# A nanobody against the helical face of Acinetobacter LprI

A tryptophan stood out on the target's helical face, beside a hydrophobic patch bordered by mostly acidic side chains. The target was a lysozyme inhibitor LprI N-terminal domain-containing protein from Acinetobacter, and the binder was a 116-residue nanobody. All structures and binding outcomes here were predicted by computer, not measured.

Target sequence: MKFLNIIIFSLSAHLSVTAFASSEQTTLPLPDRSYTHAKFQPSYLTCIEQSGGATYKLQSCMDAEYSYHKQRVEQSFARIISQPDSVKKDKLMDEIANWWSDSEKYCTWDPKTEGQGQMLDAQSCSLNRVANLAEKIKNN

Starting nanobody: EVQLVESGGGLVQPGRSLTLSCAASGFTGSFPFSGWYRQAPGKQRELVAAIGLDSTYYADSVKGRFTISRDNAKNSIYLQMNSLRPEDTALYYCAAFGSGSSERYWGQGTQVTVSS

Co-folded model of the target and the binder:
């Protein structure tokens, strides 16, 4: 899967004996962020193929698929929250809420400095995350 | 820092209504998964109502009498409590789900007492 790595280097300047440089890694490590490998409906894949790469059509395809998986998440949340209270229930409810909040922070673009490609990447990020969340919690 | 502040509790007679409010501050985004809990003396805290993205949940004991709602512009959730009964007497807490794997945000609670 395509993954853009951005590495920012910083110097640990005053270790005169052993250190030549330290690197500030960009926010590459996202171990609990399921940005890739989402499984989508055949209708979504067909929609994307028929779009010809046109921005409006790509966004329409992604909006429809997003709504489908959002509904799946809502159905799972309703099922989980109706269960008897437990530590497991609380952890699942908090996990779902955190995935949502993390997606809002992570799946962003800056319209002042970035273009349509980054906008579409942010939308795709949100779509992949909601689809993977829906799949992860479907049997609870 | 995230803070939740409940209000609207009080002493009311059976059959009357109250509206509870929960104002949230310190969130850096939306908080679409939240709810109301209550704890009666000597009992464990129980979920009363919850609201997700587009759906709501109610405990069986309050269905048809209580309504949860959210105003995203004010970062607030509400609990409309109609046809109150003595068994609804409890300390009511607002909760925002999330913010870490082991803890969620809770308010300090607002007391509802239903008595003649």
């Amino acid at each position: 899967m395509k993954f853009l790595n951005i590495i920012i280097f910083s110097l640990s300047a005053h270790l005169s004996v052993t250190a030549f440089a330290s690197s500030e890694q960009t926010t590459l490590p996202l171990p609990d962020r399921s940005y890739t490998h989402a499984k989508f409906q055949p209708s979504y894949l067909t929609c994307i193929e028929q779009s010809g790469g046109a921005t409006y059509k790509l966004q329409s395809c992604m909006d429809a698929e997003y709504s489908y998986h959002k509904q799946r998440v809502e159905q799972s949340f309703a099922r989980i929250i109706s269960q008897p209270d437990s530590v497991k229930k609380d952890k699942l409810m908090d996990e779902i809420a955190n995935w949502w909040s993390d997606s809002e922070k992570y799946c962003t673009w800056d319209p002042k400095t970035e273009g349509q490609g980054q906008m579409l990447d942010a939308q795709s990020c949100s779509l992949n995350r909601v689809a993977n969340l829906a799949e992860k919690i479907k049997n609870n | 820092e995230v803070q939740l502040v409940e209000s609207g509790g009080g002493l009311v007679q059976p059959g009357r209504s109250l509206t509870l409010s929960c104002a949230a501050s310190g969130f850096t985004g939306s908080f679409p998964f939240s709810g109301w809990y209550r704890q009666a003396p000597g009992k464990q805290r129980e979920l009363v109502a919850a609201i997700g993205l587009d759906s709501t949940y109610y405990a069986d004991s309050v269905k048809g009498r209580f309504t949860i709602s959210r105003d995203n512009a004010k970062n607030s959730i509400y609990l409309q409590m109609n046809s109150l009964r003595p068994e609804d007497t409890a300390l009511y807490y607002c909760a925002a789900f999330g913010s870490g794997s082991s803890e969620r945000y809770w308010g300090q609670g607002t007391q509802v007492t239903v008595s003649s």

Numbering runs sequentially along each chain, not by an antibody scheme. Each round modified the best design so far, called the template.

At the start, the binder's CDR1 placed P32 against target W100, and F33 against F77, I96, A97 and W100. CDR2 reached target K70 and E74, while R104 in CDR3 paired with target D90 and D94.

## The hydrophobic patch

Round 1 introduced P32I, F33L and G52L, and gave a far better predicted binder. Binder I32 kept proline's contact with target W100 and added A97 and S101. L33 retained target F77 and A97 but exchanged I96 and W100 for M93. Where glycine had only grazed the surface, L52 rested on target F77 and I96.

The nanobody shifted, bringing its Y57 onto target F77 and A78 and losing the hydrogen bond from its S30 to target E104. Three aliphatic side chains probably filled the patch more evenly than the original set, though their contributions could not be separated. This design became the template.

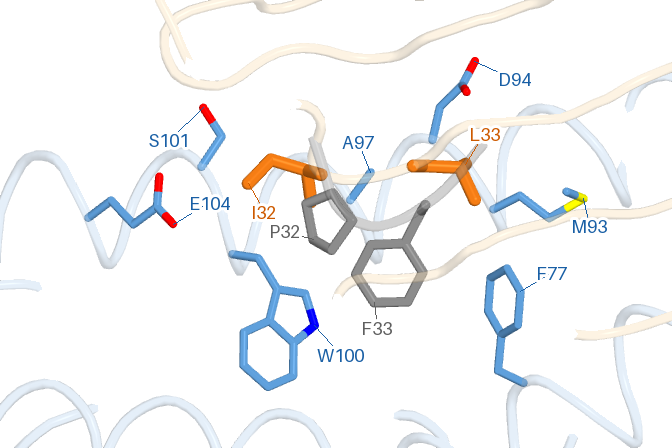
Binder F33L and P32I near target F77, M93, A97 and W100, with old side chains gray, new ones orange and target residues blue. Dashes in these pictures mark polar contacts in a single prediction; only those that persist from model to model count as bonds in the text.

## CDR3 and CDR1 along the D90 to D102 helix

Round 2 combined S30G, F97I and S102R, and scored about level with the template, which was kept. Binder position 30 had no lasting contact in either form. F97 had touched target D94, A97 and N98, whereas I97 touched only D94. R102 lay against target N98, hydrogen-bonded to it through the backbone and formed a salt bridge with D102. These gains and losses may have cancelled.

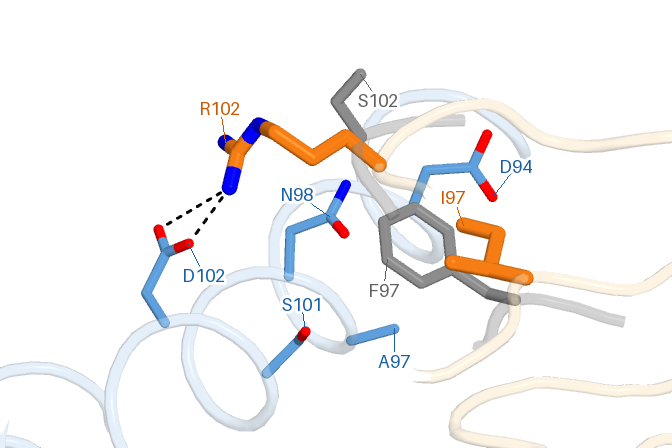
Binder F97I and S102R beside target D94, N98 and D102.

With I32K, L33Y and R104M in round 3, predicted binding was far weaker. The variant could not be placed reliably, so its contacts were unknown. Lysine brought a charge to where I32 had met target A97 and W100, tyrosine added bulk near F77 and M93, and methionine could not replace arginine's salt bridges to D90 and D94. Any of these could have contributed.

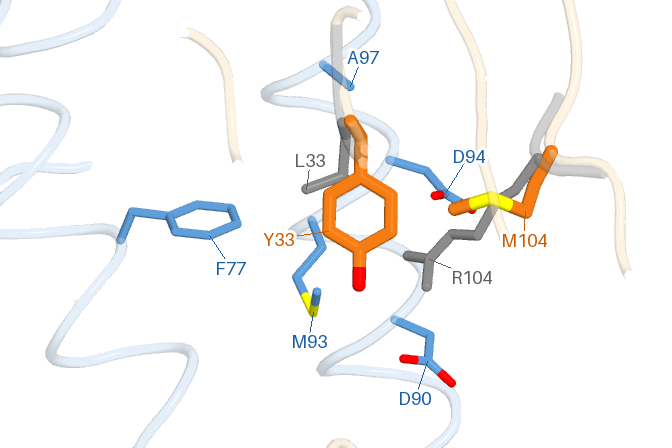
Binder L33Y and R104M, overlaid on the template's pose, with target F77, D90, M93 and D94.

Round 4, carrying L33F, S55G and R104Y, scored far below the template. Again no dependable binding geometry emerged. Glycine lacked the hydroxyl of S55, which had hydrogen-bonded to target E74, and tyrosine offered no positive charge to D90 and D94. Phenylalanine had occupied binder position 33 at the start, but may have fitted poorly alongside I32 and L52.

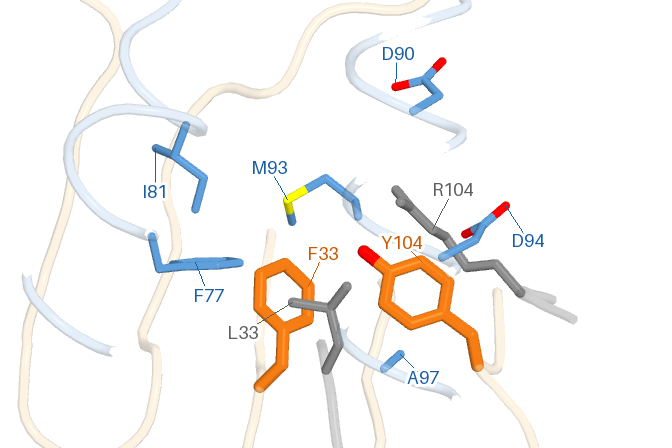
Binder R104Y and L33F with target F77, D90, M93 and D94.

## CDR2 and the surface between E74 and W100

Round 5 made the substitutions L52M, L53Y and Y57I, producing a far poorer predicted binder. The nanobody moved on the target. Its M52 kept target F77 but left I96 for V73 and E74, while Y53 stayed on W100. I57 preserved the nonpolar contacts with target F77, A78 and I81 but lost tyrosine's hydrogen bond to the E74 backbone. Binder Y37 also lost its bond to target D90. New contacts elsewhere, including binder L33 against target I96, apparently did not compensate.

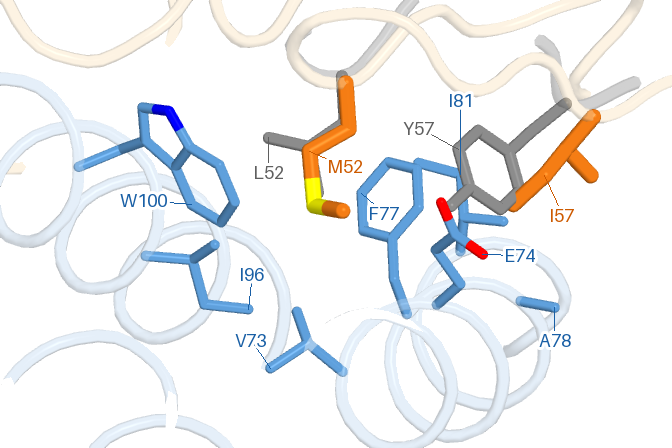
Binder Y57I and L52M among target V73, E74, F77, A78 and I81.

Predicted binding was far weaker after L33D, L52Y and L53D in round 6, and the complex had no trustworthy arrangement. The three leucines had together covered target F77, M93, I96, A97 and W100. Burying carboxylates on such a surface is costly, especially with acidic neighbors, so the aspartates were plausible causes. The effect of the larger tyrosine remained unresolved.

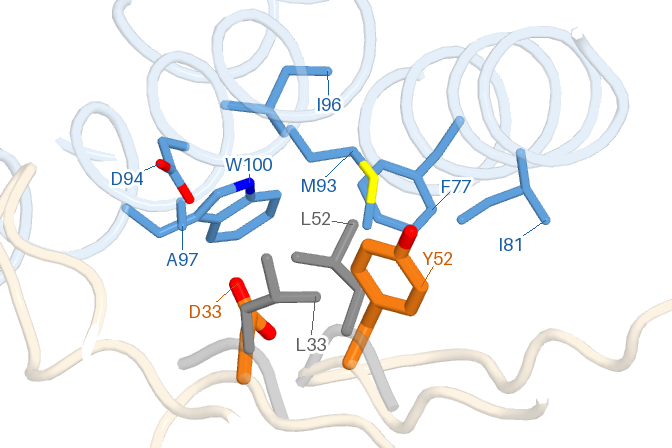
Binder L33D and L52Y, superimposed on the template's pose, near target F77, M93, I96 and W100.

Round 7 brought L52I, S101A and R104E, and scored far below the template. No reliable placement was found. Binder S101 had made little contact to begin with, but R104E reversed a charge facing target D90 and D94, probably turning attraction into repulsion. Isoleucine, which branches closer to the backbone than leucine, may also have sat differently against target F77 and I96.

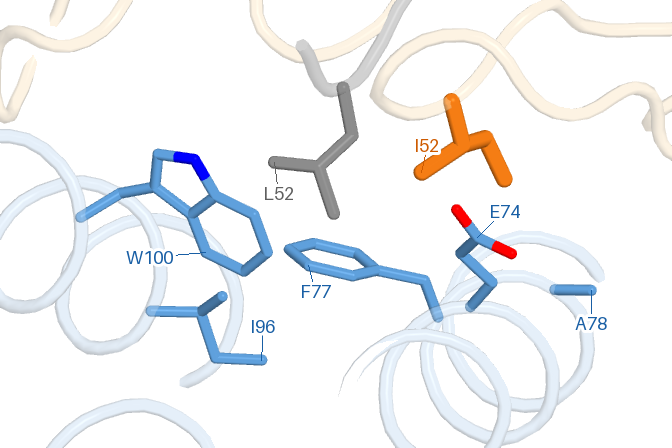
Binder L52I beside target E74, F77, I96 and W100.

In round 8, I32T and L53W made a far poorer predicted binder. T32 stayed against target W100 and hydrogen-bonded to it and to E104, but gave up A97 and S101. W53 spread beyond target W100 to K70, V73, E74 and V130. Elsewhere, binder L52 lost target I96, binder F97 lost D94, and the hydrogen bond from binder Y37 to D90 disappeared. The added contacts at the edge may have come at the expense of the central fit.

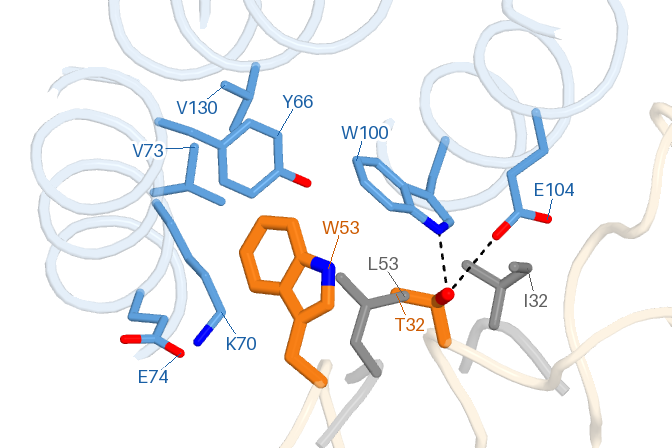
Binder L53W and I32T with target K70, E74, W100, E104 and V130.

## The flanks at K70 and D94

Round 9 paired S55D with R104K, and predicted binding was weaker. D55 gained a salt bridge to target K70, but replaced serine's hydrogen bond to E74 with a close approach of two negative charges. In the shifted complex, K104 held no steady contact, where arginine had engaged target D90 and D94. This suggested that charge alone could not stand in for arginine's reach and its capacity for several hydrogen bonds.

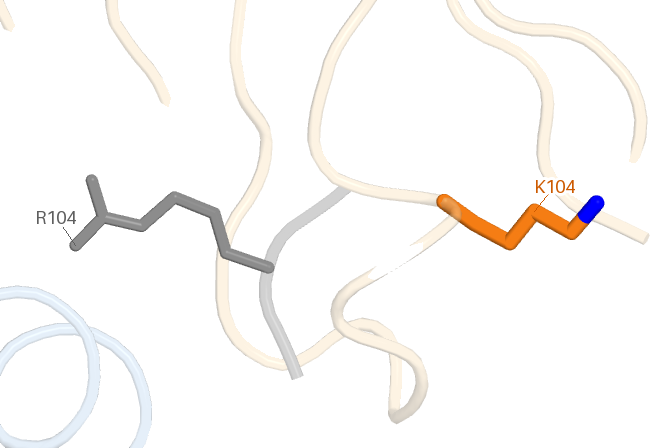
Binder R104K, with the template laid onto the variant's pose and no target residue near enough to draw.

Round 10 paired L53V with F97I and scored above the template. V53 kept leucine's contact with target W100, and I97 kept D94 while releasing A97 and N98. Binder L52 gained target A97, and binder D54 formed a salt bridge with K70, although it also approached E74. Binder L33 lost target F77, and binder S99 lost its hydrogen bond to E104.

The smaller side chains may have let neighboring residues settle, but the contacts gave no clear explanation. F97I had also appeared in round 2 with other partners, so neither substitution was isolated. Both were carried forward in the new template.

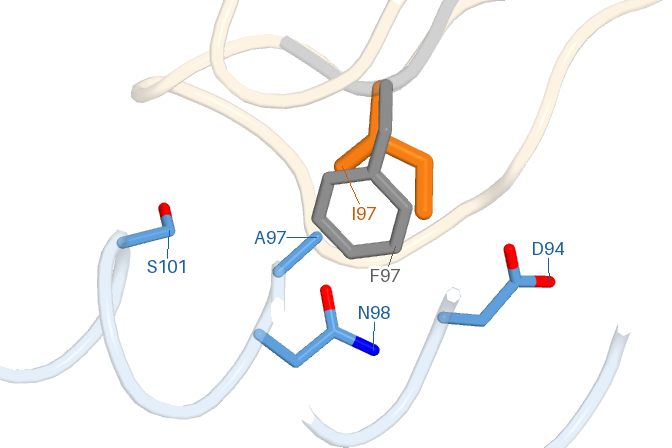
Binder F97I next to target D94, A97, N98 and S101.

## The center around A97 and its polar borders

Round 11 applied I32V, L33Y and V53L, and predicted binding was far weaker than for the new template. The shorter V32 reached target A97 but no longer W100 or S101. Y33 kept target M93 and traded A97 for F77, while L53 remained on W100. In the framework, binder Y37 lost target D90 and binder L47 lost M93. Less bulk at position 32 and more at 33 may have unsettled the wider interface.

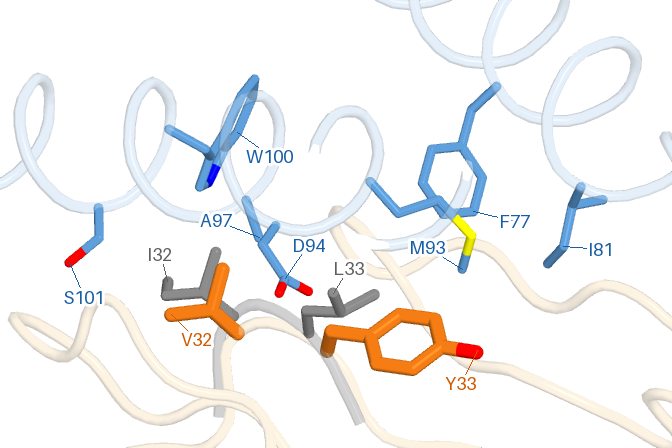
Binder L33Y and I32V facing target F77, M93, A97 and W100.

The round 12 variant, with I32L, L33W and L52R, scored far below the template. Its position on the target was uncertain. All three original side chains had converged on target A97, whose small methyl group allows close nonpolar contact. A bulky tryptophan and a charged arginine were probably hard to accommodate there, and the milder I32L could not be judged separately.

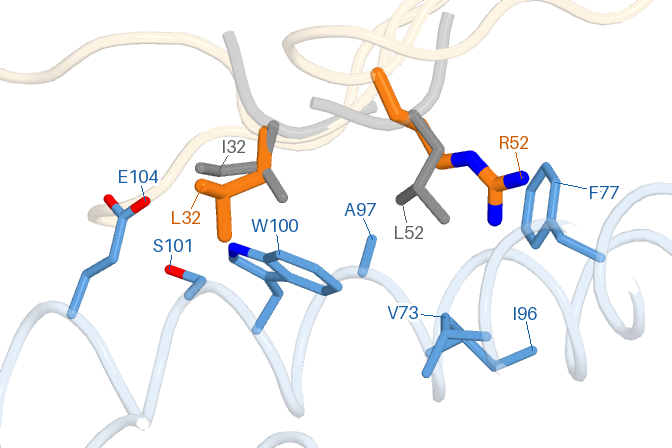
Binder L52R and I32L, placed on the template's pose, with target F77, I96, A97 and W100.

Round 13 introduced S30N, D54Q and S101T, giving a poorer predicted binder. Binder positions 30 and 101 had little or no contact before or after. D54 had formed a salt bridge with target K70, which Q54 merely brushed. Losing that pair was the likeliest cause, even though glutamine also removed a negative charge from beside target E74.

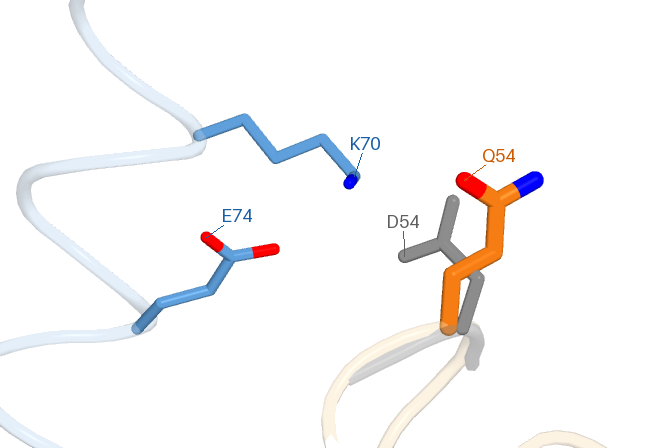
Binder D54Q near target K70 and E74.

With Y57L and R104N in round 14, predicted binding was far weaker, and no convincing complex was obtained. The ring of binder Y57 had covered target F77, A78 and I81, a span that leucine might not match. Asparagine, short and neutral, could not reproduce arginine's salt bridge to target D94 and was unlikely to reach the D90 backbone.

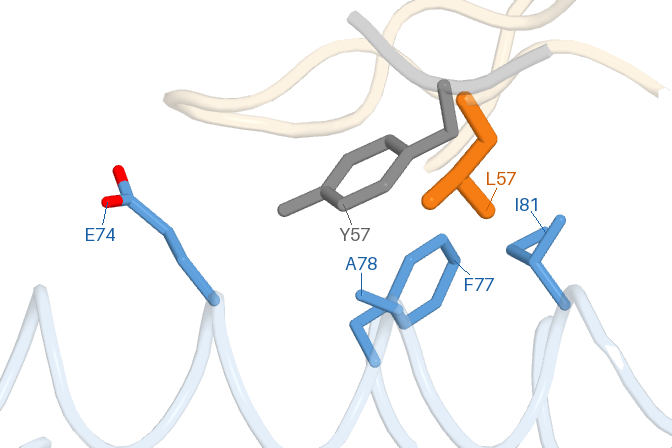
Binder Y57L, overlaid on the template's pose, beside target E74, F77, A78 and I81.

Round 15 combined I32V and L33F, and scored far below the template. As in round 11, V32 kept target A97 but lost W100 and S101. F33 touched only target M93, losing leucine's contact with A97. Both replacements were hydrophobic, which suggested that this part of CDR1 depended on shape as well as nonpolar character.

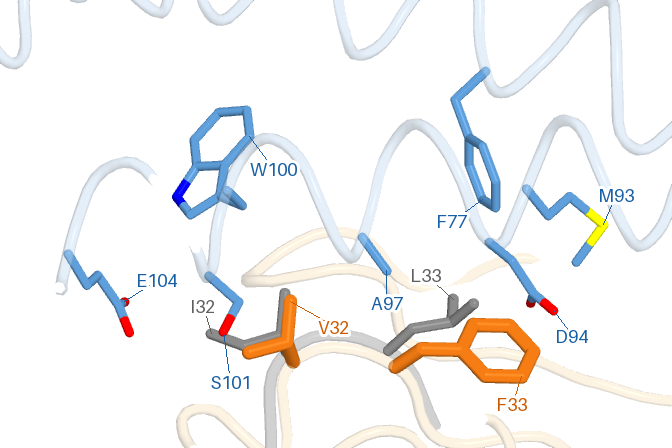
Binder I32V and L33F with target M93, A97, W100 and S101.

## The whole interface

The best design came from round 10 and carried P32I, F33L, G52L, L53V and F97I. It was a far better predicted binder than the starting nanobody, and its interface was modelled with confidence.

Final nanobody: EVQLVESGGGLVQPGRSLTLSCAASGFTGSFILSGWYRQAPGKQRELVAAILVDSTYYADSVKGRFTISRDNAKNSIYLQMNSLRPEDTALYYCAAIGSGSSERYWGQGTQVTVSS

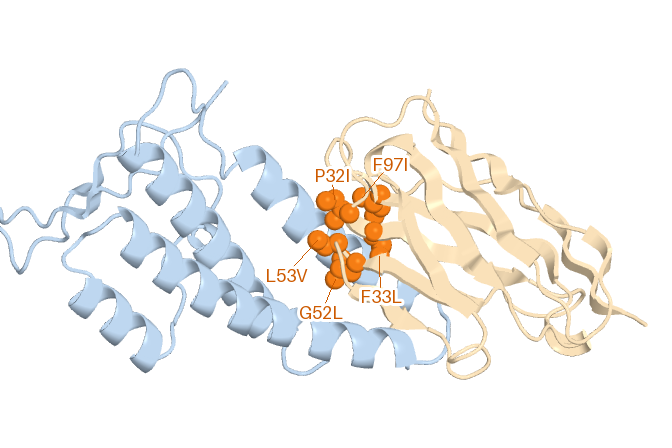
The final complex, with the target pale blue, the binder pale orange and side chains that differ from the start shown as orange spheres.

The predictions favored medium-sized aliphatic side chains over the target's F77, M93, A97 and W100: isoleucine at binder position 32, leucine at 33 and 52, and valine at 53. Binder Y57 extended this cover to target A78 and I81, with framework L47 on I81 and M93. Position 97 accommodated isoleucine against target D94.

Around that center, the favored design supplied polar partners. Binder R104 engaged target D90 and D94, binder Y37 hydrogen-bonded to D90, and binder D54 and S55 met K70 and E74 respectively.

Because substitutions always came in groups, the preferences at single positions remained inferences. On that footing, the predictions argued against shortening binder I32 or making it polar, placing aromatics at 33, 52 or 53, and putting charge on the hydrophobic patch. They also disfavored replacing Y57 or R104, even with lysine at 104, and neutralizing D54. Overall, they favored a closely fitted aliphatic center with complementary charges on either side.